Our starting design is a 121-residue nanobody, seated against a helix of its target, a STAS domain-containing protein from Mycobacteriaceae.

The target: MTFRRPRTRRRHRDRARFVCRVEHSTTIVAVRGDIDGSNAYDLLQEARGRTVIRHAPLILDLTAVTFLGADGLRTLLAISRRHASTAPPWIVVPGRAASRLLQIGDTARQIPTAESVHEALTILFWDDLVNG

The starting nanobody: QVQLVESGGGLVQAGGSLRLSCAASGRTDSIDSSGWFRQAPGKEREFVAVVRTSDGKTDYAHSVKGRFTISRDNAKNTVYLQMNSLKPEDTAVYYCAVRYKRQGNYLPIYWGQGTQVTVSS

Computed backbone of the complex, before any changes:
């Protein structure tokens, strides 16, 4: 059964949206809205799909995220722990909302971050130069 | 841990030259590349130049090719940026950075405190 949005009101599961684009051979997955228990699985599937299937570096852009809950943090940590050393690198651009949670919940700095998409692209460029 | 000590910034007239230095000390034996980035007021931090430790391979931002030269003294663990034909748009805080070998997904890059370069017209 194909689901559509037949009404003008948003539902809880539509509290965040994901868009993807490619810049300089890097996949950028941009998230907008709130990430909580109702949508954290979509975040994991999108991130894992891009990291594994395309074999391209990934930037997870959370700069337009207004809320990141504990389930969102757990999802990011799970992605980091499952990231194979042979897989292309990934970087999170957390933005204001996600930065607060990462400071508290990722004290071991398991999740790689950058301050902007531009910086993330630069870091990945540097990694490709050294490891390419 | 690594400590990065930057020097050589200052005020210079357009067309002039400056040489930036960045001395690395402490944990230096696994640094695989070193570089310079810069940040002008109101702009994002941007790549300027990089040099790979193992073979000295370099790369440059398009805006500085032919004018800037990065080099490294492996014995001193020091990286340099020779900046010639300076233009007012080169005005920025210049940051030294070093990269260690990638460790799984973690991309360990360490930044210096920065040194101001101001190019007057």

Numbering runs sequentially along each chain, without an antibody scheme. All three binding loops and part of the framework gather around the target's Trp126. CDR2 covers target Leu129, while CDR3 pairs arginines with target Asp127. Every structure and binding change here is a computational prediction, not an observation. Each round alters the best design so far, the incumbent.

Round one changes glycine 35 to asparagine, aspartate 59 to leucine and isoleucine 109 to threonine. The prediction marks this as strongly affinity-reducing. Gly35 grazed target Trp126, Asp59 lay against target Leu129, and Ile109 covered target Ile123 and Trp126. The variant cannot be placed reliably, so polar groups beside the tryptophan are only a suspect.

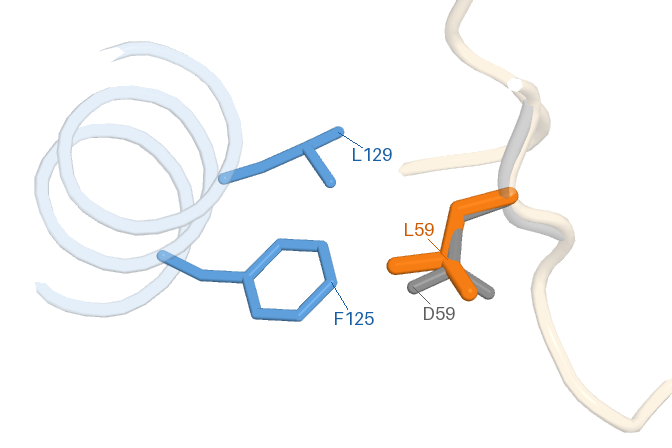
Aspartate 59 to leucine, overlaid on the earlier pose, with the old side chain gray, the new orange, and target Phe125 and Leu129 blue. Throughout, dashed lines are the polar contacts of just the one model drawn; the text follows the consensus of the predictions, so the two can differ.

With valine 98 to threonine and leucine 107 to phenylalanine, the binder likely ranks below the incumbent. Val98 brushed target Trp126, and Leu107 nestled among target Ile91, Ile123 and Asp127. A ring may be too bulky there, but we have no dependable pose to check.

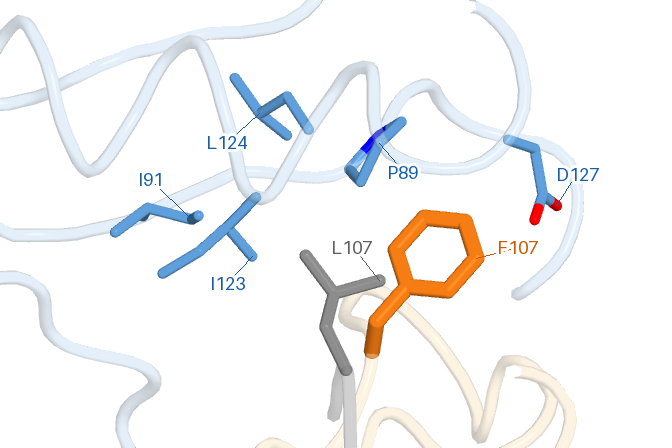
Leucine 107 to phenylalanine, near target Ile91, Ile123 and Asp127.

Predicted affinity following serine 33 to aspartate and glycine 104 to proline turns out essentially unchanged. Position 33 loses its hydrogen bond to target Trp126 but rests against that ring and Val130, while position 104 leaves target Ser85. The pose shifts, and we keep the incumbent.

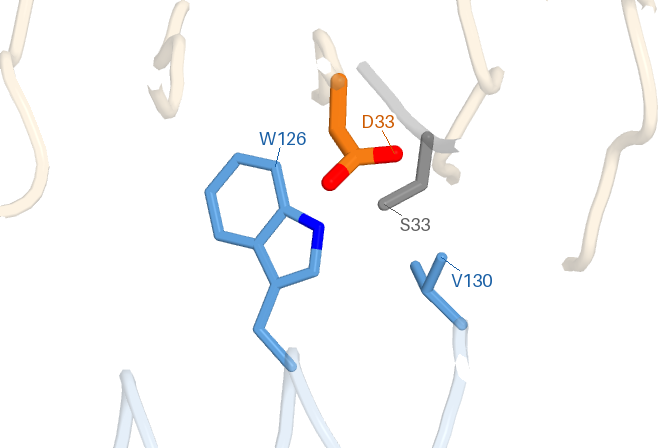
Serine 33 to aspartate, beside target Trp126 and Val130.

Next come lysine 57 to arginine and leucine 107 to isoleucine. Computed affinity is improved, and both carry forward. Arg57 only skims target Leu129, where lysine packed, and Ile107 keeps target Ile123 and Asp127 but leaves Ile91. Elsewhere, binder Phe47 gains target Leu129 and binder Arg99 gains target Val130, so the benefit may be indirect.

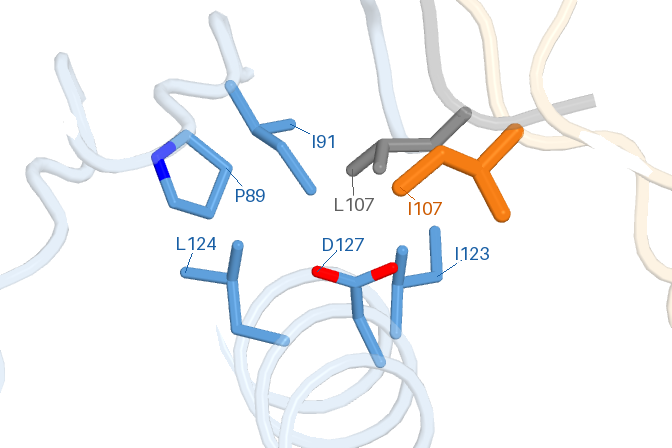
Leucine 107 to isoleucine, near target Ile91, Ile123 and Asp127.

Round five tries arginine 57 to lysine and isoleucine 109 to valine. Put simply, this binder is expected to stick far less tightly. Lys57 hydrogen-bonds to the target's Val130 backbone, but the shorter Val109 loses target Trp126, as does binder Ala97. Uncovering that ring plausibly hurts, as may binder Asp32 approaching the like-charged target Asp127.

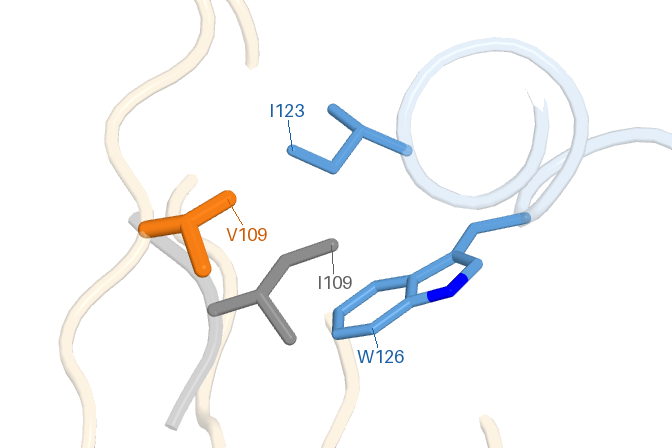
Isoleucine 109 to valine, beside target Ile123 and Trp126.

Now take arginine 57 to lysine, tyrosine 100 to leucine and isoleucine 107 to leucine. Per the model, these probably lower affinity. Positions 57 and 100 make no lasting contact, and Leu107 trades target Ile123 and Asp127 for Pro89, perhaps loosening the hold on the helix.

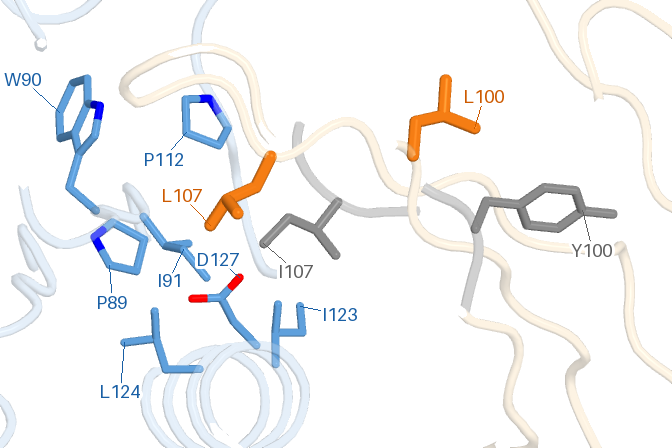
Isoleucine 107 to leucine and tyrosine 100 to leucine, with target Pro89, Ile123 and Asp127.

Aspartate 32 to asparagine and serine 33 to valine together are predicted to be strongly affinity-reducing. Asp32 lightly touched target Val130, and Ser33 hydrogen-bonded to target Trp126. Valine's side chain cannot do that, but aspartate lost the same bond harmlessly, so branching or the neighboring replacement may matter more. No trustworthy pose settles it.

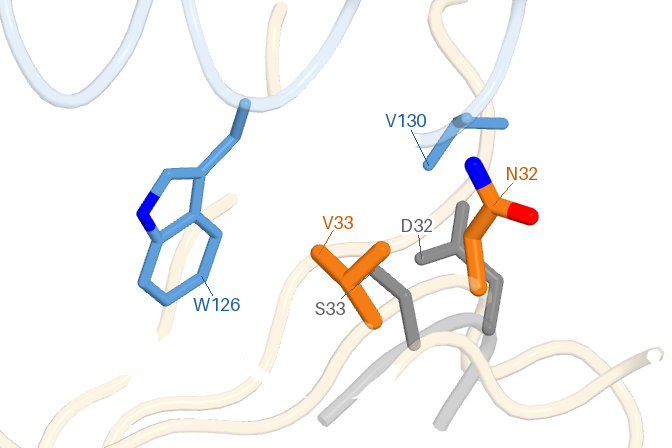
Serine 33 to valine and aspartate 32 to asparagine, near target Trp126 and Val130.

With threonine 53 to tryptophan, lysine 101 to arginine and tyrosine 106 to arginine, the modelled binder ranks above the incumbent, and all three stay. Positions 53 and 101 hold no steady contact before or after. Position 106 exchanges a hydrogen bond to target Arg109 for salt bridges with target Glu115 and Glu119. Matching that acidic patch is a plausible explanation, though this round doesn't isolate it.

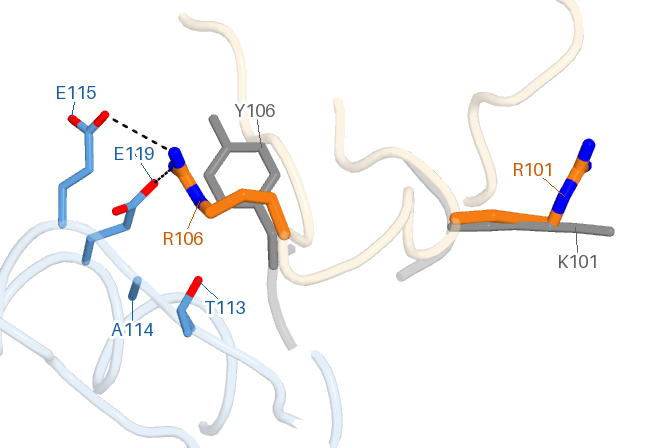
Tyrosine 106 to arginine and lysine 101 to arginine, overlaid on the new pose with target Glu115 and Glu119.

Computed affinity following glycine 35 to serine and arginine 99 to tyrosine turns out much lower. Arg99 lay against target Trp126 and formed a salt bridge with target Asp127, which neutral tyrosine cannot do. Serine may also crowd the tryptophan that Gly35 brushed. Without a reliable pose, both remain guesses.

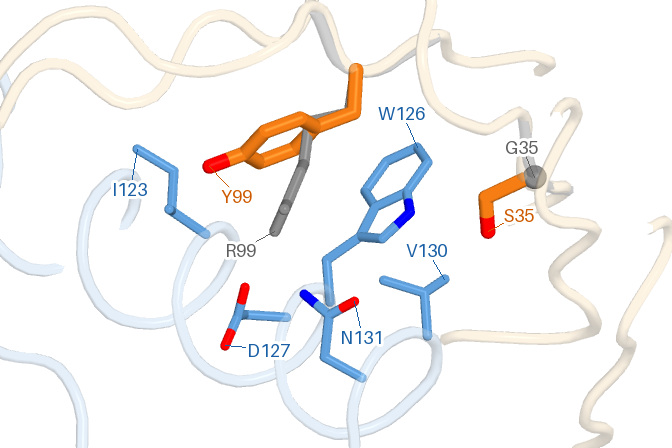
Arginine 99 to tyrosine and glycine 35 to serine, overlaid on the earlier pose near target Trp126 and Asp127.

Round ten pairs arginine 57 to lysine with isoleucine 107 to leucine. Predicted affinity is greatly diminished. In this incumbent, Arg57 hydrogen-bonds to the target backbone at Leu129, Val130 and Gly132, whereas lysine merely grazes that stretch. Leu107 keeps target Ile123 and adds Asp127, so the likelier loss is arginine's broad, hydrogen-donating tip at the helix end.

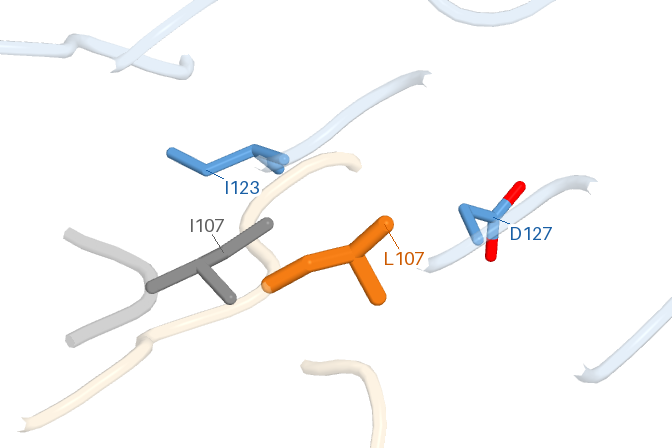
Isoleucine 107 to leucine, beside target Ile123 and Asp127.

Consider valine 50 to glycine with arginine 102 to tyrosine. In plain terms, the modelled binder sticks far less tightly. Val50 covered target Trp126, Leu129 and Val130, while Arg102 hydrogen-bonded to the target backbone at Arg109 and Gln110. Glycine could leave a hole in that hydrophobic contact, though the variant's placement is uncertain.

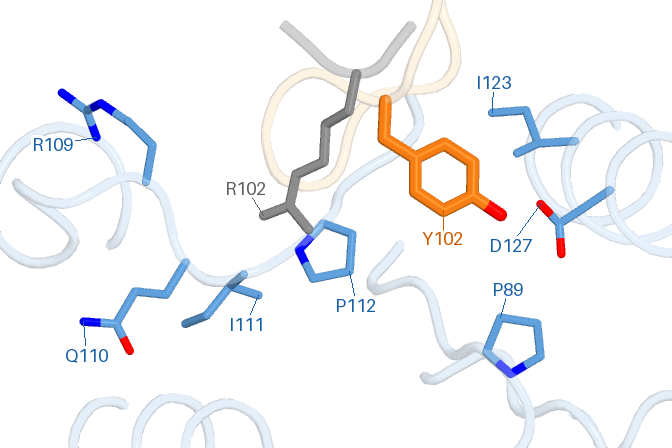
Arginine 102 to tyrosine, overlaid on the earlier pose near target Arg109, Gln110 and Pro112.

Round twelve brings valine 50 to aspartate, arginine 57 to tyrosine and arginine 99 to leucine. Per the model, affinity probably drops sharply. No convincing pose emerges, but any of them could hurt: they put a charge against target Trp126 and Leu129, remove the arginine at the helix end, and forfeit the salt bridge to target Asp127.

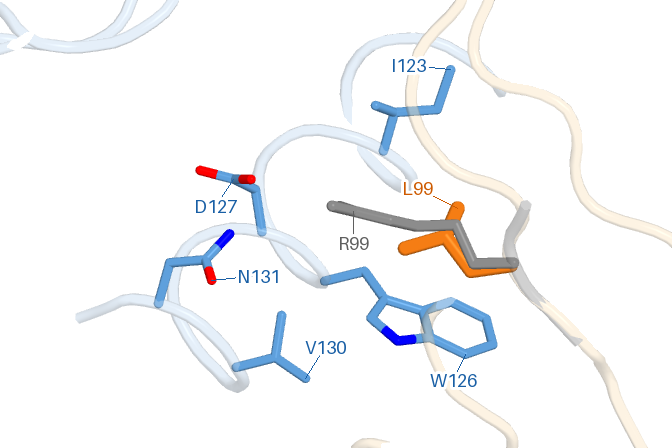
Arginine 99 to leucine, overlaid on the earlier pose near target Trp126 and Asp127.

For valine 98 to tyrosine with arginine 106 to leucine, the computed verdict is strongly affinity-reducing. Position 98 still just brushes target Trp126, but Leu106 loses hold of target Glu115 and Glu119. That supports a role for positive charge here, without clearing the tyrosine.

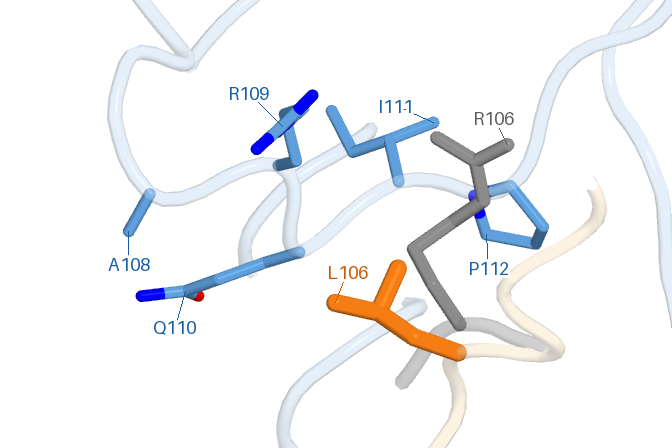
Arginine 106 to leucine, overlaid on the new pose with target Arg109, Gln110 and Pro112.

With serine 30 to glycine and glutamine 103 to glutamate, the binder is predicted to rank above the incumbent, and we keep both. Neither position steadily touches the target before or after, so the contacts don't explain the gain.

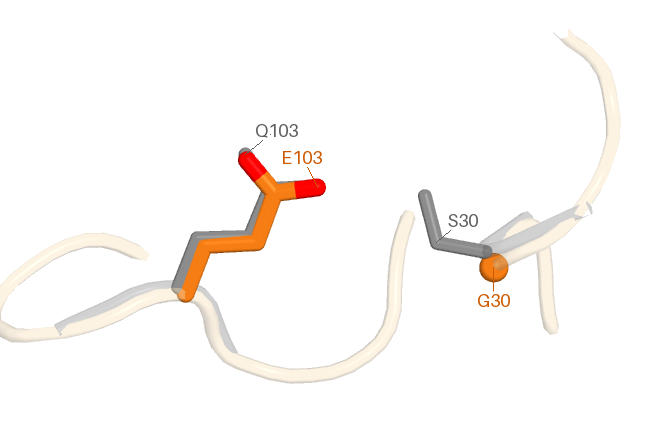
Serine 30 to glycine and glutamine 103 to glutamate, with no target residue close enough to draw.

Predicted affinity following arginine 102 to glycine and proline 108 to serine turns out higher, and both carry forward. Gly102 gives up arginine's contacts with target Arg109, Gln110 and Pro112, while Ser108 newly grazes target Glu119 and Ile123. Binder Asn105 swaps partners, now bonding to the target's Arg109 backbone and lying against Ile111 and Pro112. Perhaps a more flexible loop settles better.

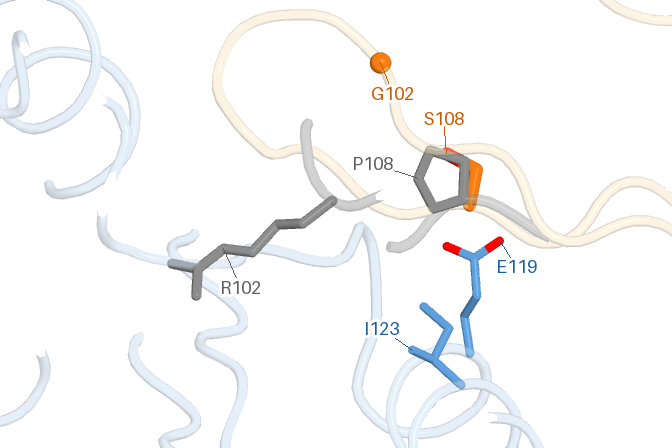
Arginine 102 to glycine and proline 108 to serine, overlaid on the new pose near target Glu119 and Ile123.

That gives the best design overall, predicted to bind far better than the start: QVQLVESGGGLVQAGGSLRLSCAASGRTDGIDSSGWFRQAPGKEREFVAVVRWSDGRTDYAHSVKGRFTISRDNAKNTVYLQMNSLKPEDTAVYYCAVRYRGEGNRISIYWGQGTQVTVSS

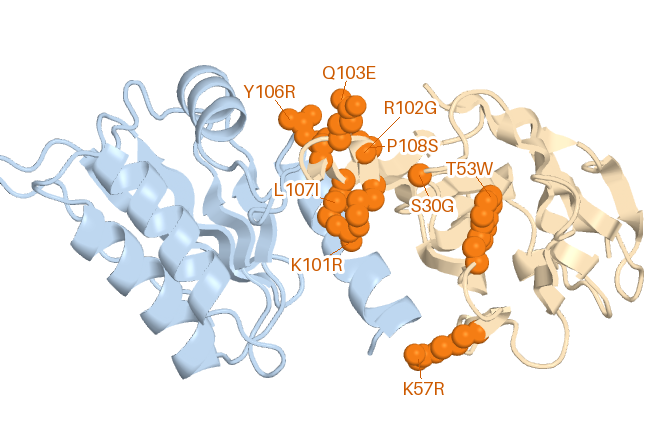
The final complex, target pale blue and binder pale orange, with side chains that differ from the start as orange spheres.

So what does this target want? The predictions favor a snug hydrophobic cover for its helix. Binder Phe37, Val50, Ala97 and Ile109 surround target Trp126, with Ser33 adding a hydrogen bond. Binder Phe47 covers target Phe125 and Leu129, and Ile107 covers target Ile91 and Ile123.

Around that core, they favor binder arginines: Arg99 for target Asp127, Arg106 for target Glu115, and Arg52 and Arg57 for the backbone at the helix end. Binder Asn105 and Ile107 also pair backbone to backbone with target Thr113.

Because replacements always came in groups, the cautions are inferences. The predictions disfavor smaller or polar side chains at binder positions 50 and 109, anything larger than glycine at 35, leucine or phenylalanine at 107, and giving up arginine at 57, 99 or 106.